# Interface mutations in a minibinder against a DUF3791 protein

The target was a bacterial DUF3791 domain-containing protein. Its site comprised a largely helical surface running from M1 to M22, together with E29 and the region from R51 to N57.

Target sequence: MKESKIETTIGLCVVALSKFLMKKYSVLEEEAYQRLMEMELYELLLDTDTRLFLEPNEFLIQCCEIECDKGKETLYRFINAE

Starting binder sequence: MSSALERIMDKIVELKNKFHKEFAEVEKKIEEDDDDDDEDVDEALEEVFDRLFDPVQPLFDQYLELLRN

In silico complex, binder last:
């Protein structure tokens, strides 16, 4: 897949995750995005070798919730078991 | 927070869900074929993305525009 299409797909993932964080923390999109940028999941999403940008919104949201609630170590265990 | 921003975000999520549904259907057909070449999966991914890219790109551009305002 071309790099520009990958970048667009990552952007769509960010929209879905930002929307989830807006609801979870009752914050506006800018704050939700700032929170997302600090997460390990965001760094993994930008690493195209992980191919996380191809995962369904449901999976990515589950990953996001796991990191928020249980931390990045638990996130890695979850991702590696899948 | 603007209701226009939320409506754009909702539509983007909907289109991404449609992308994964269509790709899952194509991937299933490829797995049923005796030819299990990884290049066939990559071509299918590209084809599904191209069909959905045209409606997604203007929505994503509108999303970015709303963030700047």
């Amino acid at each position: 897949m071309k790099e520009s299409k990958i970048e667009t797909t990552i952007g769509l993932c960010v929209v879905a995750l930002s929307k989830f964080l807006m609801k979870k923390y009752s914050v506006l999109e800018e704050e939700a995005y700032q929170r997302l940028m600090e997460m390990e999941l965001y760094e993994l999403l930008l690493d195209t070798d992980t191919r996380l940008f191809l995962e369904p919104n449901e999976f990515l949201i589950q990953c996001c919730e796991i990191e928020c609630d249980k931390g990045k170590e638990t996130l890695y265990r979850f991702i590696n078991a899948e | 927070m603007s209701s226009a921003l939320e409506r754009i975000m909702d539509k983007i999520v909907e289109l991404k869900n449609k992308f994964h549904k269509e790709f899952a259907e194509v991937e299933k057909k490829i797995e049923e074929d005796d030819d299990d070449d990884d290049e066939d999966v990559d071509e299918a991914l590209e084809e599904v993305f191209d069909r959905l890219f045209d409606p997604v790109q203007p929505l994503f551009d509108q999303y970015l525009e709303l963030l700047r305002n």

The 69-residue binder met this site with two helices. All structures, and all gains, losses and unchanged outcomes described here, were computed rather than measured. Each variant was compared with its parent, the best design at that point. Below, target residues are labelled as such, and all others belong to the binder.

## Side chains along both binder helices

L5I/I12V/E46R was predicted to bind far more weakly than the starting design. In the parent, L5 touched target E29, I12 lay against target L12 and V15, and E46 formed a salt bridge with target K5. The variant could not be placed reliably, so reduced packing and charge repulsion were only possible explanations.

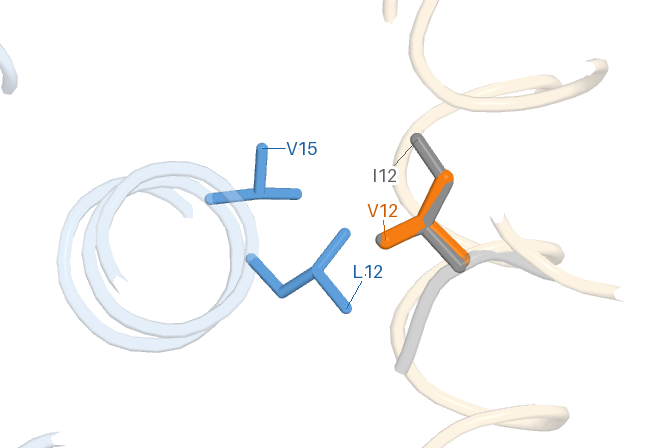
I12V beside target L12 and V15, with the old side chain gray, the new one orange and target residues blue. Each close-up shows one of several predicted models, with close polar atoms joined by dashes; some don't hold up in repeat predictions, and the text doesn't count them.

M1Y/D42F/E46P was predicted to be neutral and was not retained. None of the new residues made a persistent target contact. The salt bridge from E46 to target K5 therefore appeared dispensable in this setting, as did the packing of M1 against target M22.

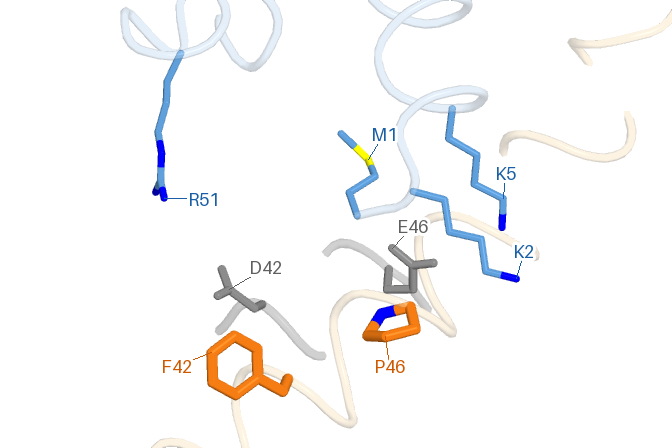
E46P and D42F with target M1, K2, K5 and R51.

Predicted affinity rose with V13I/H20Q/F53L, which became the parent. The larger I13 kept contact with target A16 and reached target V15 and K19, although its backbone hydrogen bond to target N57 was lost. Q20 preserved a hydrogen bond to the backbone of target L54, and L53 touched target K5 as well as T8. Broader nonpolar packing may have helped, but no mutation was tested alone.

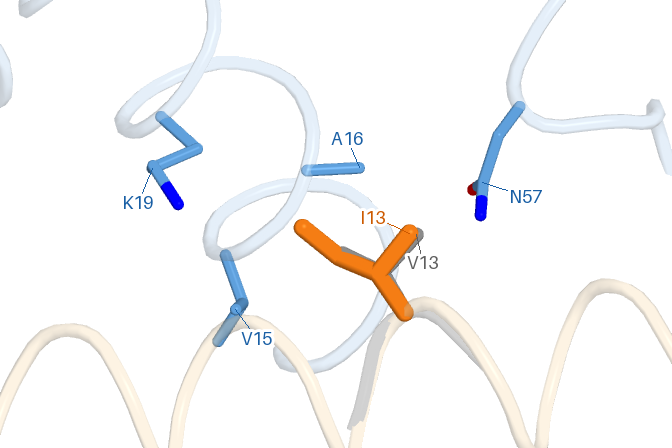
V13I with target V15, A16, K19 and N57.

M9V/I13S/Q20R was expected to be a much weaker binder and gave no dependable model of the complex. In the parent, M9 had spanned target V15, S18, K19, M22 and E29, with I13 alongside and Q20 against target P56. Shorter valine and polar serine would probably cover the helical patch poorly.

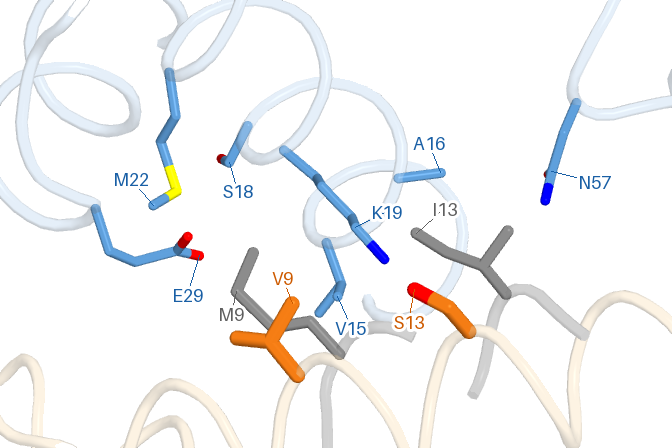
M9V and I13S with target V15, A16, S18, K19, M22 and E29.

D38E/F49L/V56G was predicted to bind more tightly and was carried forward as the parent. L49 kept contact with target T9 but exchanged target M1 and L54 for K5. G56 only grazed target L12, where valine had packed, and position 38 stayed off the interface. Elsewhere, I13 regained its backbone hydrogen bond to target N57, K16 reached target C13 and F60 reached target T8, suggesting that smaller side chains let the helices settle differently.

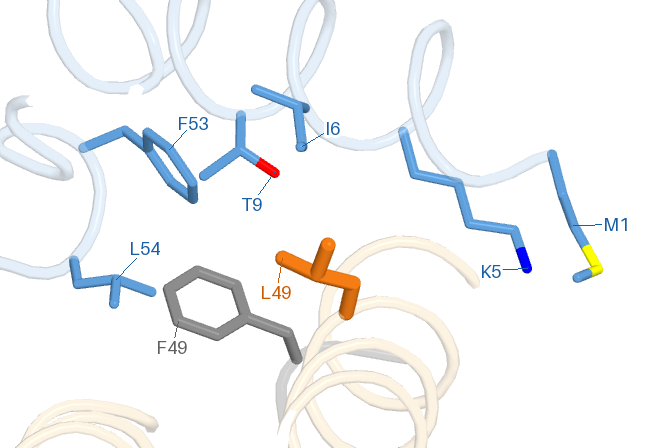
F49L with target M1, K5, T9 and L54.

## Contacts around target T8 and N57

V26R/D42Y/Q57R was far inferior by the score. Y42 traded a salt bridge with target K2 for packing and a hydrogen bond with target R51. R57 lost the glutamine's hydrogen bond and packing with target T8, and R26 lost a marginal contact with target L54. The new tyrosine interactions apparently did not compensate.

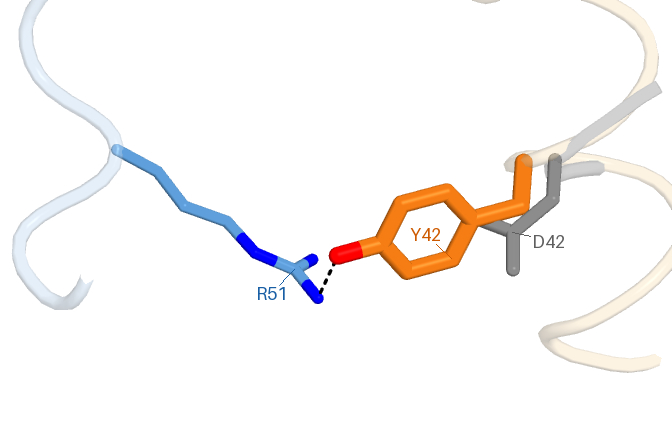
D42Y near target R51, with the old binder superimposed on the new pose.

Predicted affinity fell sharply with K16A/F19Q/Q57D. K16 had hydrogen-bonded to target N57 and the backbone of target E55, whereas alanine, which has no side-chain donor, merely touched target L12. D57 disengaged from target T8. These losses plausibly outweighed a new hydrogen bond from Q19 to target T9.

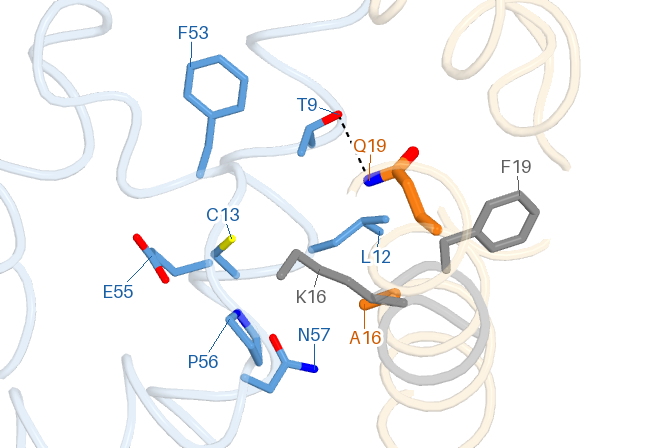
K16A and F19Q with target T9, L12, C13, E55 and N57.

L5N/K16I/Q20Y was predicted to be strongly deleterious, and its binding mode was unresolved. Isoleucine could not supply the hydrogen bonds of K16, although changing the residues that faced target E29 and P56 may also have mattered.

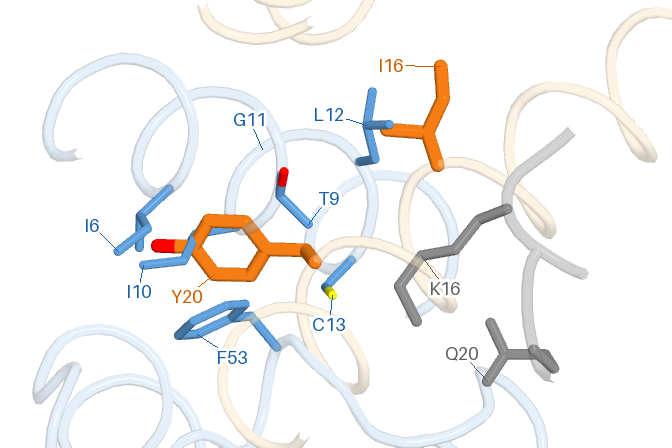
K16I and Q20Y overlaid on the parent's pose, with target T9, L12, C13 and F53.

## The target's first helix and neighbouring residues

L45Y/E46Q/L49Y was predicted to bind much more weakly. Y45 lost contact with target K2, uncharged Q46 touched target K5 without a salt bridge, and Y49 shifted from target T9 toward M1. Both L53 and F60 left target T8, so the bulky rings may have displaced the binder's second helix.

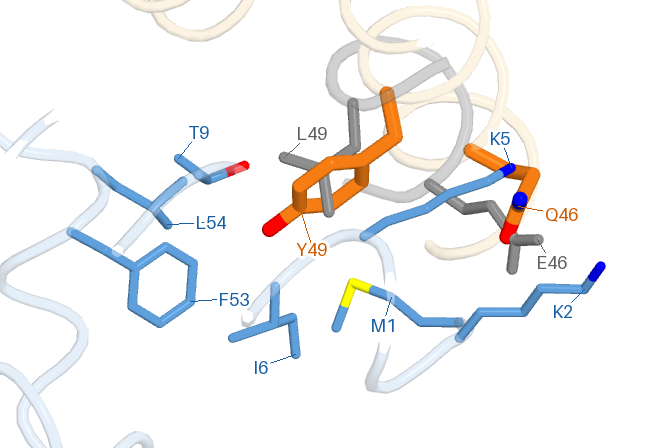
L49Y and E46Q with target M1, K2, K5 and T9.

K16N/L53K/F60L produced a large fall in predicted affinity. The shorter N16 still hydrogen-bonded to target N57, but its backbone partner changed from target E55 to L12. K53 preserved the leucine's contacts while placing a positive charge near target K5, a potentially repulsive arrangement. L60 no longer reached target V15.

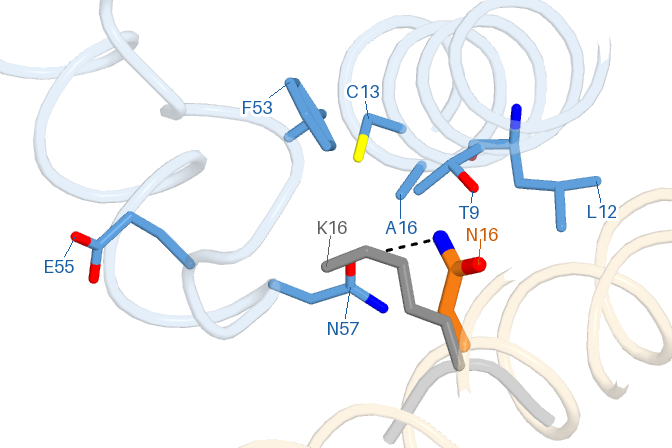
K16N with target L12, C13, E55 and N57.

Q20N/L52F/F60L was expected to be a weaker binder. N20 gained hydrogen bonds to the backbone of target L54 and E55, but F52 lost target L12, and L60 lost both target L12 and V15. Uncovering this hydrophobic surface may have cost more than the polar contacts returned.

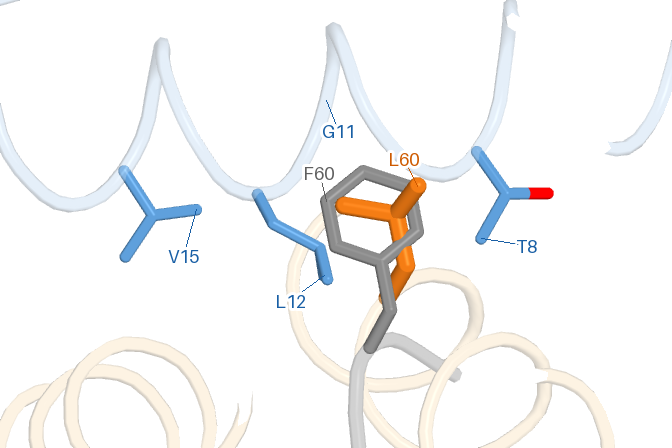
F60L with target T8, G11, L12 and V15.

By the score, L49Y/L53D/Q57S was greatly inferior. Y49 formed a hydrogen bond to target T9, but D53 made only glancing contact with target K5, and neither D53 nor S57 engaged target T8. Short polar side chains seemed poor replacements for the packing of leucine and the reach of glutamine.

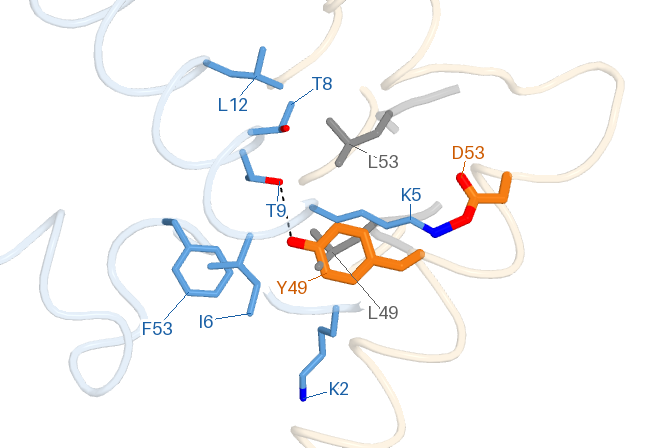
L49Y and L53D with target K5, T8 and T9.

## The surface from target L12 to E29 and the E55 loop

M1I/K16E/E27Y was predicted to be deleterious. E16 kept a hydrogen bond to target N57 but lost the one to the backbone of target E55, consistent with a carboxylate being unable to donate to a carbonyl. I13 and N17 also lost their hydrogen bonds to target N57. Y27 removed a like-charge pairing with target E55 and bonded to the backbone of target L54, possibly softening the decline, while position 1 remained unengaged.

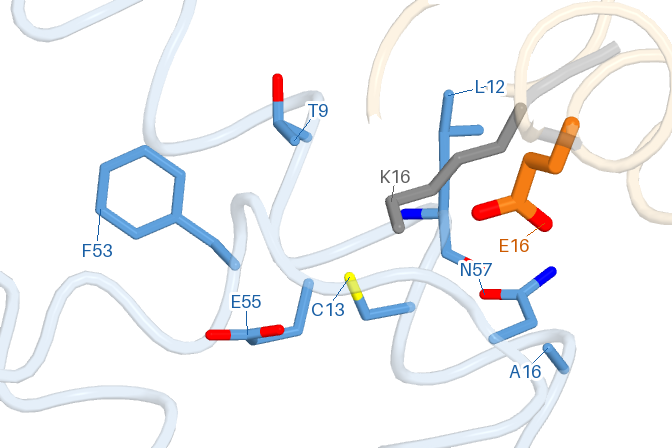
K16E with target L12, C13, E55 and N57.

Predicted affinity was essentially unchanged by F23Y/L49M/F60L, so the parent was kept. Y23 added target M1 to its contact with target L54, and M49 exchanged target T9 for M1. L60 lost target V15 but retained target T8, G11 and L12. Leucine was thus tolerable at position 60 in this combination, which cautioned against blaming it alone for the earlier declines.

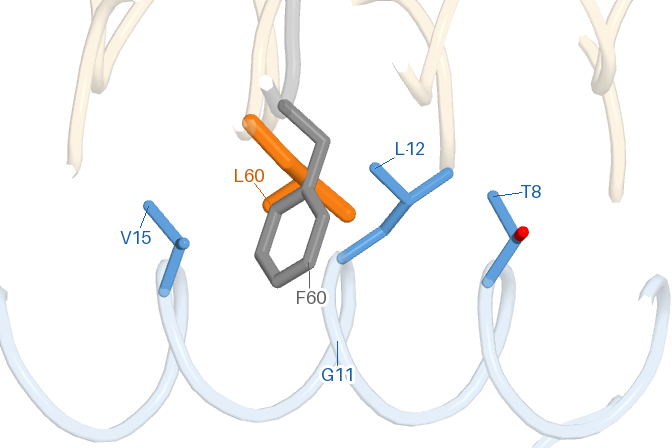
F60L beside target T8, G11, L12 and V15.

K16L/D42W/L49W was expected to be a far weaker binder. L16 rested against target L12 and C13 without the lysine's hydrogen bonds. Both tryptophans found new contacts, including target I6, but the salt bridge to target K2 disappeared and L52 left target L12. Added hydrophobic bulk apparently could not replace these interactions.

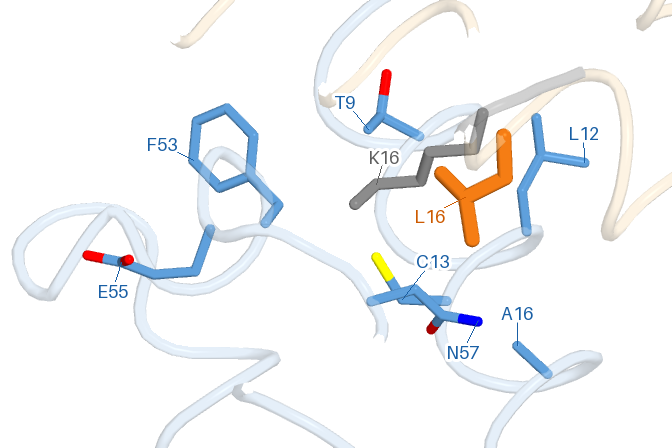
K16L with target L12, C13, E55 and N57.

With M9Q/N17L/Y63W, predicted affinity fell steeply. No trustworthy placement emerged, so only the parent's contacts offered clues. Glutamine would make the M9 patch more polar, leucine could not reproduce the hydrogen bond from N17 to target N57, and tryptophan lacked the hydroxyl of Y63, a hydrogen-bond partner of target E29.

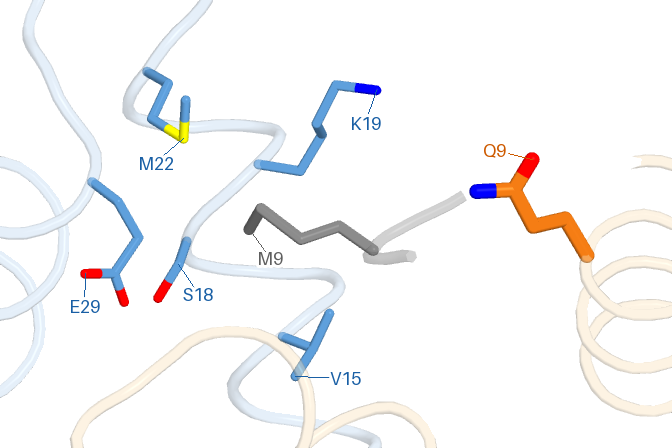
M9Q overlaid on the parent's pose, with target V15, S18, K19, M22 and E29.

## The interface as a whole

The best design combined V13I/H20Q/F53L with D38E/F49L/V56G and was predicted to bind far more tightly than the starting binder.

Final sequence: MSSALERIMDKIIELKNKFQKEFAEVEKKIEEDDDDDEEDVDEALEEVLDRLLDPGQPLFDQYLELLRN

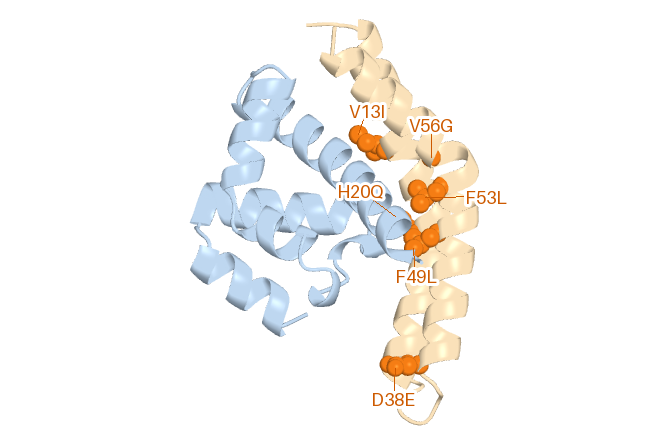
The final complex, with the target pale blue, the binder pale orange and side chains that differ from the start as orange spheres.

Because mutations were made in groups, preferences at single positions remained inferences. On the binder's first helix, the predictions favored nonpolar M9, I12 and I13 against the surface from target L12 to M22, with acidic D10 beside target K19. They also favored a long hydrogen-bond donor, K16, reaching target N57 and the backbone of target E55, supported by the amide of N17. Every variant that replaced M9 or K16 was predicted to bind more weakly.

On the second helix, the predictions favored moderately sized aliphatic residues at 49, 52 and 53, hydrophobic cover of target L12 from position 60, and hydrogen bonds from Q57 to target T8 and from Y63 to target E29. Acidic D42, E46 and D50 complemented target K2 and K5, although E46 appeared replaceable. The predictions argued against combinations that placed tyrosine or tryptophan at 49, put a charge at 53, or gave up contact with target T8 or the hydrogen bonds of K16.